The target was a bacterial MoaD/ThiS family protein: MKITLKLFASLAVHLPAEARSSHKVDLDVDPGTTVLDVIRRQGVPEALCAIVLIDGVWVARPDRATRAMSEGQVLAVWPPVAGG

The starting design was a 93-residue minibinder: SGVDREKYREFLRKLRPLFEELLAERDSSRKAEILREMAREARKAGPEVGDEMDLIVDEYLYGKAAYEHEGMSPERFLRYVSAAKRKVGRFDQ

In silico complex, binder last:
């Protein structure tokens, strides 16, 4: 199934080089793939994932390991705010 | 470019109400539907307009989530909302 991953600010380094300026990449993932599975697959440290949204909807940190992605969803991830 | 200004205004007239609905919506299912419709309409306007609208929406969504869940002050969040409204308003020119 296809999803879109967006990685903002310093997290964009975890995207393929050609995708960094647009901050997004399309991914093919297996059914049952969770938010945390996608984060780990891209090599993003969990501690740096401060804000995680699926189609604009907040995903709390305890839910990330069990929240499965669906076809066509957009997963967006922001790091902690610099300087506090 | 020689884009028809009236056609552009008609497109933006559709996007601005959707953005205002997004700002007011509290239901997650309805927010997701509004976002999908905005993306659909933005793709009709072309990739550059679509990319600009996505950026505005993503900045707003960050501010809202940071305010609701990560301790951003109401004053800081209002700056995100005001900035998003100003950027959307520039499409009315």

The site covered strand and loop residues of the target, and the binder met it mainly with helix 3. At one end, binder Asp51 and Asp54 formed salt bridges with target Lys24, while binder Asp58 paired with target Lys6 and lay against target Phe8. Further along, binder Leu61, Tyr62, Ala65, His69 and the loop residue Glu70 covered a largely hydrophobic surface made of target Ile51, Gly56, Trp58 and Trp78. From helix 2, binder Ser28 touched target Val57, and binder Arg36 paired with target Asp55.

All structures and binding effects described here were computed, not measured. Each step edited the best design so far, called the parent sequence. Residues belong to the binder unless marked as the target's.

## Step 1: Ser28 and Asp51

The edits p.Ser28Ala/p.Asp51Asn were predicted to weaken binding greatly. They removed a hydroxyl beside target Val57 and the charge that had paired with target Lys24. The variant could not be placed reliably, so its new contacts were unknown, and the two effects could not be separated.

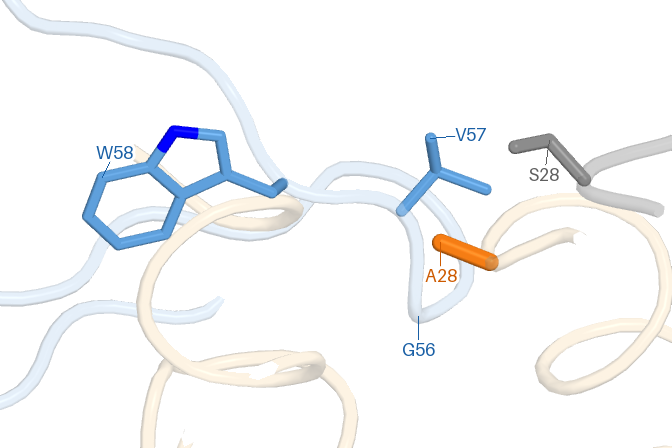
The p.Ser28Ala edit, laid onto the parent's pose near target Gly56, Val57 and Trp58, with the old side chain gray, the new one orange and target residues blue. Here and below, any dashes link polar atoms that lie close in one sampled model; the description keeps to bonds found in a majority of the models.

## Step 2: Leu61 and His69

With p.Leu61Tyr/p.His69Val, the modelled interface deteriorated sharply. Tyr61 kept the contact with target Gly56 and added target Leu53, and Val69 still met target Trp58. However, Ser28 lost its contact, and Arg36 and Asp54 lost their salt bridges, suggesting that the reshaped helix 3 surface disturbed the wider fit.

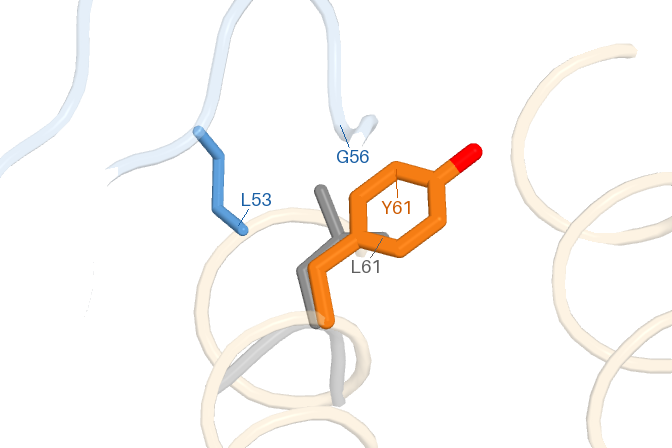
The p.Leu61Tyr edit beside target Leu53 and Gly56.

## Step 3: Asp54 and Ala66

The p.Asp54Ala/p.Ala66Ser variant was far less likely to bind, by the model, and had no dependable pose. It lacked an acidic partner for target Lys24 and carried a hydroxyl where Ala66 had grazed target Ile51. Either change could have been costly.

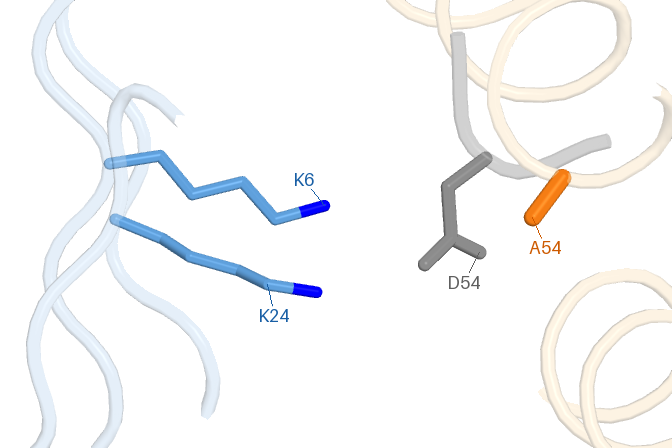
The p.Asp54Ala edit, laid onto the parent's pose near target Lys6 and Lys24.

## Step 4: Arg36

Predicted binding was much weaker with p.Arg36Phe. The salt bridge to target Asp55 disappeared, and the binder took a different pose, with Phe36 against target Ile51, Leu53 and Trp78. The new ring may have competed with helix 3 for this hydrophobic patch.

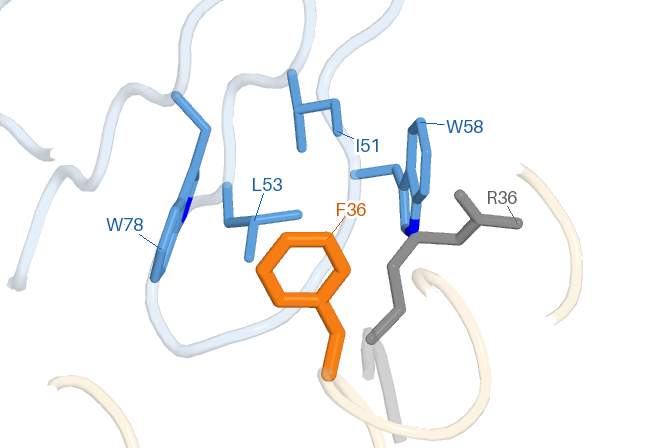
The p.Arg36Phe edit near target Ile51, Leu53, Trp58 and Trp78, with the old binder laid onto the new pose.

## Step 5: Glu70

The predicted effect of p.Glu70Met was strongly negative. Glu70 had rested against target Ile51 and Trp58. Methionine might seem suited to such nonpolar neighbours, but no reliable pose emerged, and the contacts left the loss unexplained.

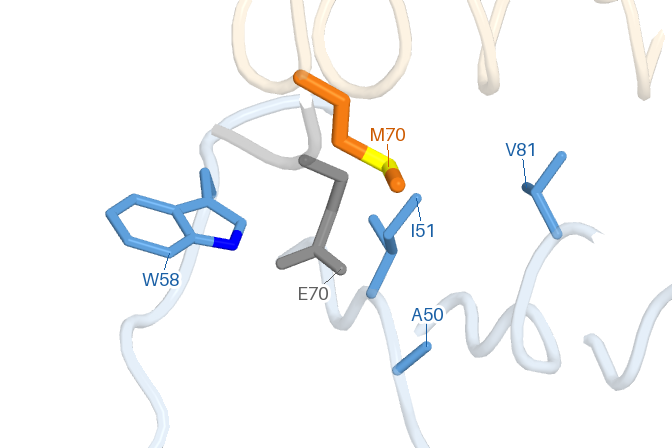
The p.Glu70Met edit with target Ala50, Ile51, Trp58 and Val81.

## Step 6: Asp54 and His69

The pair p.Asp54Glu/p.His69Pro was predicted to weaken binding severely, leaving the pose uncertain. Glutamate kept the charge that had met target Lys24 but lengthened its reach. Proline removed the ring beside target Trp58 and may have distorted the end of helix 3.

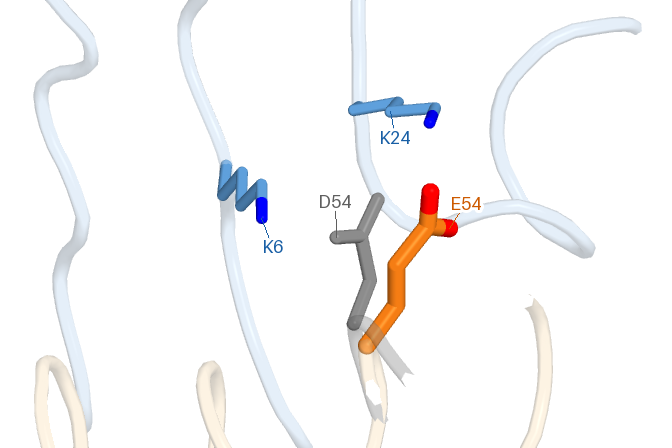
The p.Asp54Glu edit, laid onto the parent's pose near target Lys6 and Lys24.

## Step 7: Glu59

The edit p.Glu59Ser was predicted to strengthen binding and entered the parent sequence. Neither side chain at this helix 3 position made lasting contact with the target, and the salt bridge from Arg36 to target Asp55 was lost. The contacts did not explain the gain.

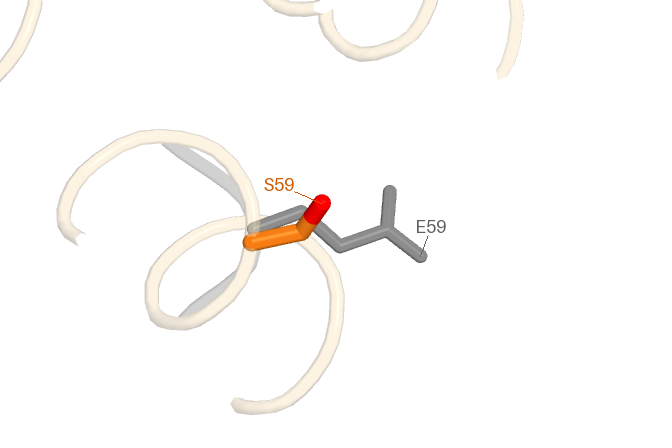
The p.Glu59Ser edit, with no target residue near enough to draw.

## Step 8: Pro74

With p.Pro74Leu, predicted binding was stronger, and the edit was carried forward. This helix 4 position had no persistent target contact before or after. Leucine frees the backbone from proline's ring constraint, so an indirect effect on the fold was plausible.

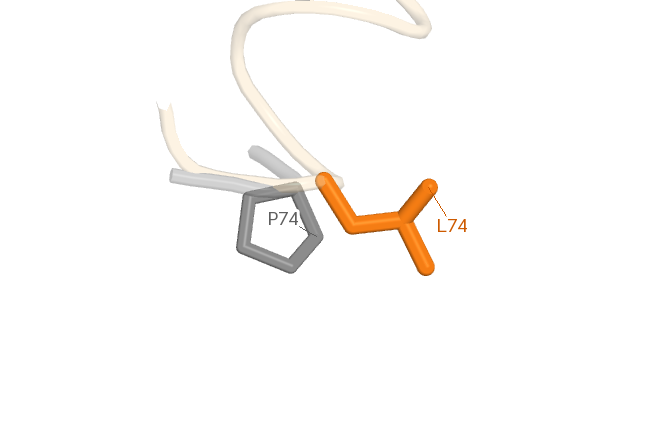
The p.Pro74Leu edit, with no target residue within drawing range.

## Step 9: Tyr62 and Ala66

The modelled interface deteriorated badly with p.Tyr62Phe/p.Ala66Ile, and no trustworthy pose remained. Tyr62 had lain against target Ile51 and Trp78, while Ala66 had skimmed target Ile51 and Val81. The missing hydroxyl, the added bulk at position 66, or both could have been responsible.

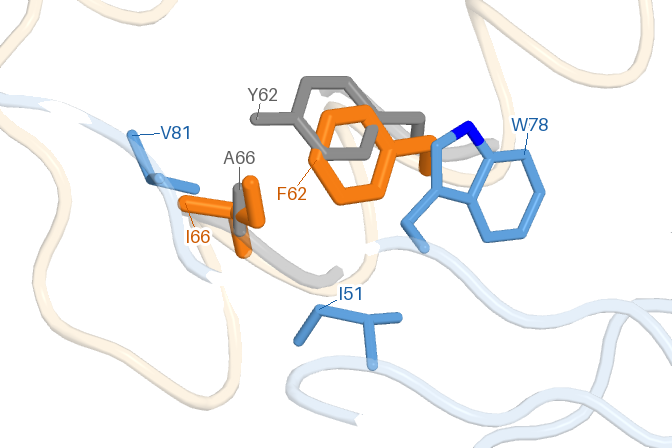
The p.Tyr62Phe/p.Ala66Ile edits with target Ile51, Trp78 and Val81.

## Step 10: Met38

The edit p.Met38Ile made the design much less likely to bind, by the model. Neither residue engaged the target steadily, so the branched side chain may have shifted helix 2. Arg36 lost the hydrogen bond it made to the backbone of target Asp55 in this parent. Asp54 regained a salt bridge to target Lys24, and Arg43 no longer sat close to that like charge, but these apparent gains did not compensate.

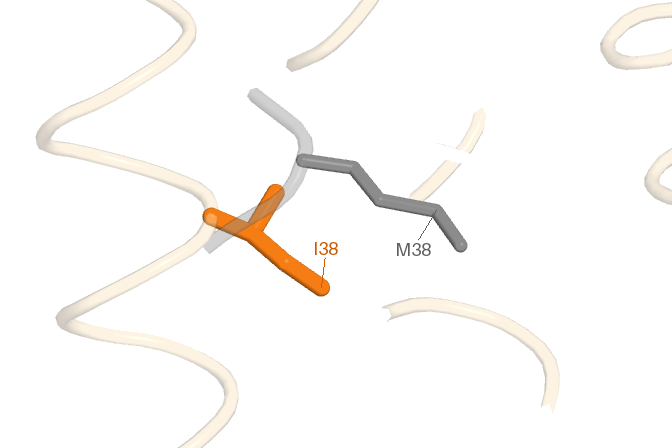
The p.Met38Ile edit, with the old binder laid onto the new pose and no target residue near enough to draw.

## Step 11: Glu70

Predicted binding was essentially unchanged by p.Glu70Lys, and the parent sequence was retained. Lys70 kept the contact with target Ile51 but lost target Trp58, while Leu61 settled against target Gly56. A negative charge thus seemed unnecessary here, although the methionine result suggested a preference for a polar tip.

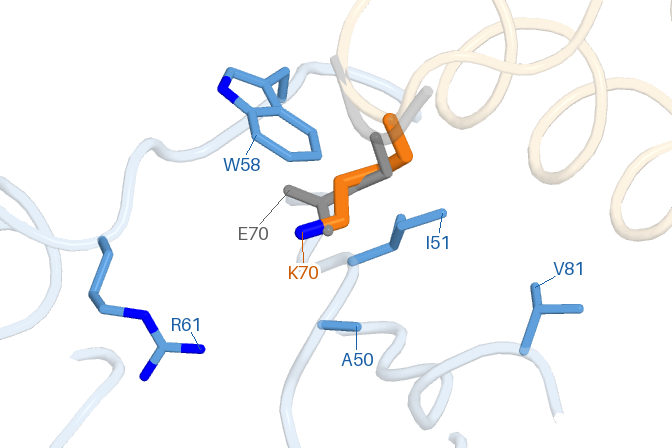
The p.Glu70Lys edit with target Ala50, Ile51, Trp58, Arg61 and Val81.

## Step 12: Leu61

The edit p.Leu61Ile had a large negative predicted effect. Ile61 pressed against target Leu53 and Gly56, which Leu61 only brushed in this parent, but Arg36 lost its hydrogen bond to target Asp55. Branching near the backbone may have altered how the helix sat.

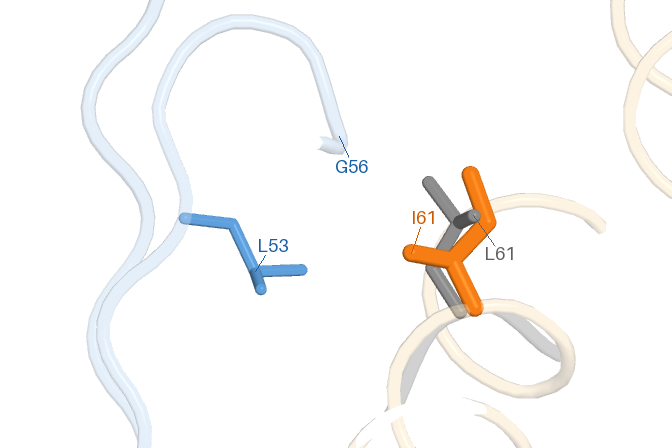
The p.Leu61Ile edit beside target Leu53 and Gly56.

## Step 13: Asp51 and Ala65

Predicted binding was far weaker with p.Asp51Asn/p.Ala65Leu. The salt bridge to target Lys24 became a hydrogen bond, and Leu65 reached beyond target Ile51 to target Leu53 and Trp58. Leu61 gained contact with target Leu53, Glu70 traded target Trp58 for target Ala50, and Arg36 lost its hydrogen bond. The bulkier Leu65 may have pushed the binder out of its earlier fit.

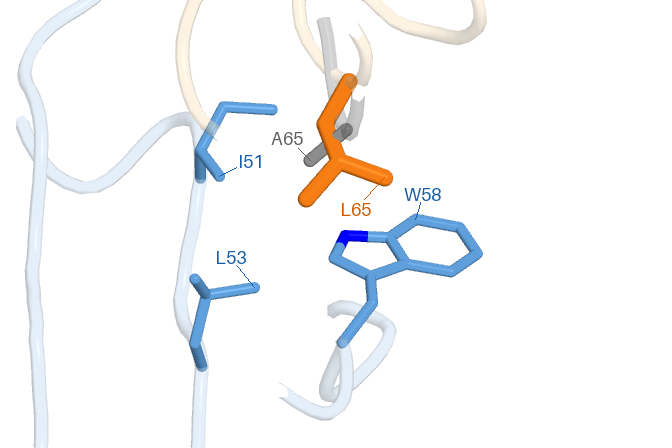
The p.Ala65Leu edit with target Ile51, Leu53 and Trp58.

## Step 14: Asp51

Alone, p.Asp51Asn was predicted to weaken binding. A hydrogen bond again replaced the salt bridge to target Lys24, although Asp54 now paired with that lysine. Arg36 lost its hydrogen bond, and Glu70 left target Trp58. The decline was milder than in step 13, suggesting that the charge mattered and that Leu65 had added a cost of its own.

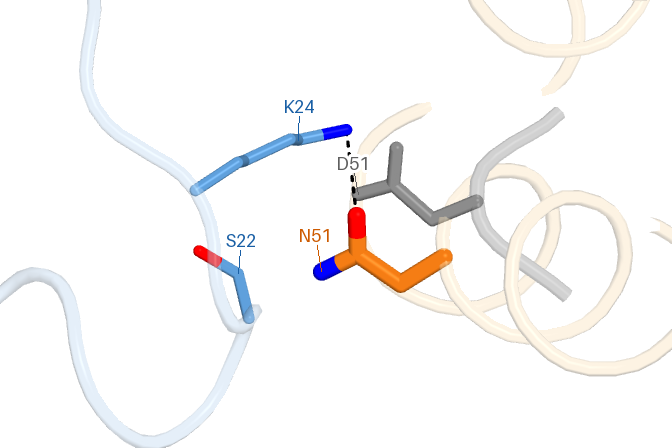
The p.Asp51Asn edit beside target Ser22 and Lys24.

## Step 15: Asp54 and Leu61

The p.Asp54His/p.Leu61Val variant was much less likely to bind, by the model, and its placement was uncertain. Asp54 had lightly touched target Lys6, as Leu61 had target Leu53 and Gly56. Removing an acid near the target's lysines, or introducing valine, a poor helix former, could each have contributed.

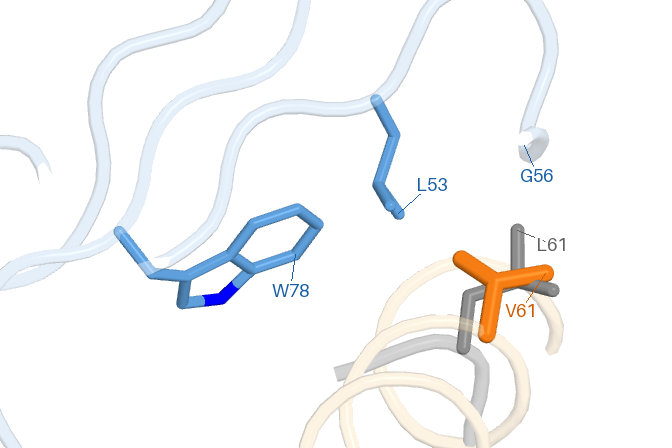
The p.Leu61Val edit with target Leu53, Gly56 and Trp78.

## Step 16: Phe19 and Arg36

The modelled interface improved with p.Phe19Leu/p.Arg36Phe, and both edits joined the parent sequence. Position 19, in helix 1, had no stable target contact in either form. Position 36 exchanged its hydrogen bond to target Asp55 for contact with target Gly56, where Leu61 also closed in. Glycine leaves the backbone exposed, which can suit a flat ring. Since p.Arg36Phe alone had fared badly in step 4, its effect probably depended on Leu19, Ser59 or Leu74, and neither new edit could take sole credit.

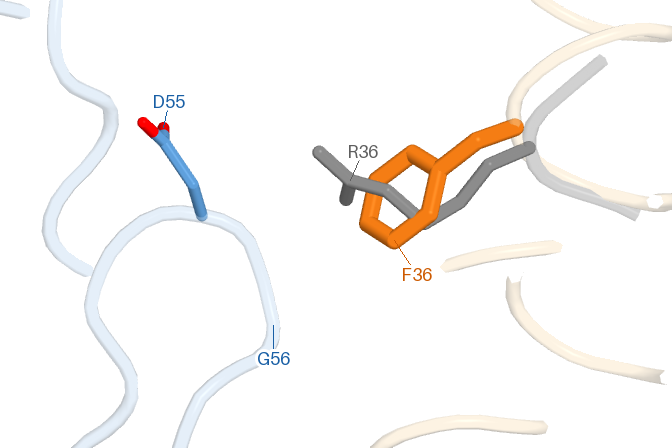
The p.Arg36Phe edit beside target Asp55 and Gly56.

## Step 17: Leu61 and Glu70

The edits p.Leu61Glu/p.Glu70Gly were predicted to weaken binding greatly. Where Leu61 had rested on target Gly56, the charged Glu61 only grazed target Leu53 and Gly56. Gly70 gave up the contacts with target Ile51 and Trp58. Reduced cover of the hydrophobic surface was a likely cause.

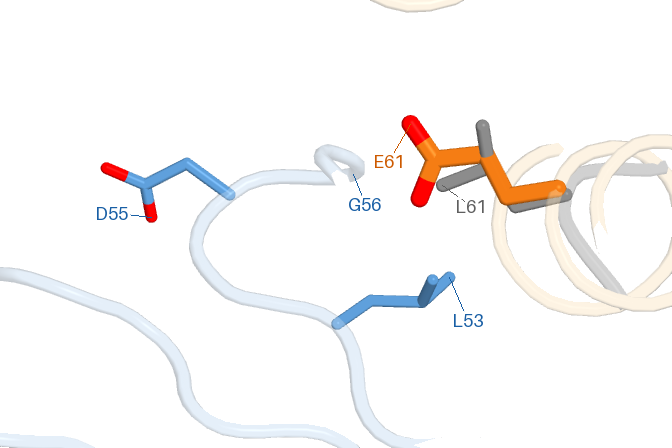
The p.Leu61Glu edit with target Leu53, Asp55 and Gly56.

## The resulting design

The best design carried p.Phe19Leu/p.Arg36Phe/p.Glu59Ser/p.Pro74Leu, and its predicted binding was far stronger than at the start, with a confidently modelled interface.

Its sequence was: SGVDREKYREFLRKLRPLLEELLAERDSSRKAEILFEMAREARKAGPEVGDEMDLIVDSYLYGKAAYEHEGMSLERFLRYVSAAKRKVGRFDQ

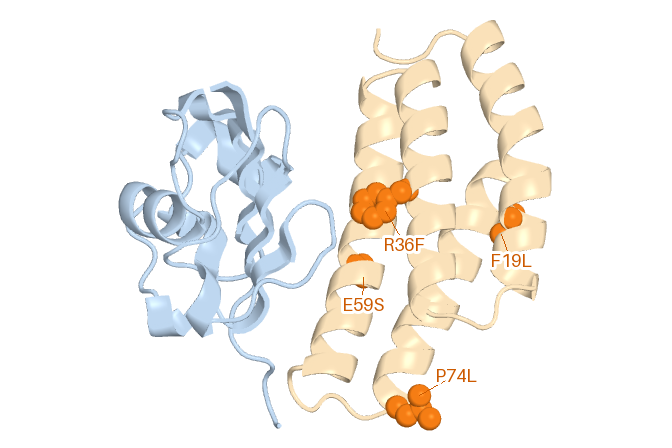
The whole final complex, with the target pale blue, the binder pale orange and side chains that differ from the start as orange spheres.

The predictions favored a helix with acids at one end and a closely fitting, largely nonpolar face further along. Asp51 and Asp58 met target Lys24 and Lys6, although Asp58 was never varied. Leucine suited position 61 over target Gly56, and a small residue suited position 65 over target Ile51. Tyr62 covered target Ile51, Trp78 and Val81, and His69 met target Trp58, but neither ring was tested alone. Position 70 accepted a long side chain of either charge. Phe36 could join the contact at target Gly56, though it was favored only alongside other edits.

The predictions argued against neutralizing Asp51, enlarging Ala65, replacing Leu61 or putting methionine at position 70, and extra contacts often accompanied a poorer result. Every predicted gain left the contacting residues of helix 3 intact and included an edit without lasting target contact, although p.Met38Ile showed that such edits could also be costly.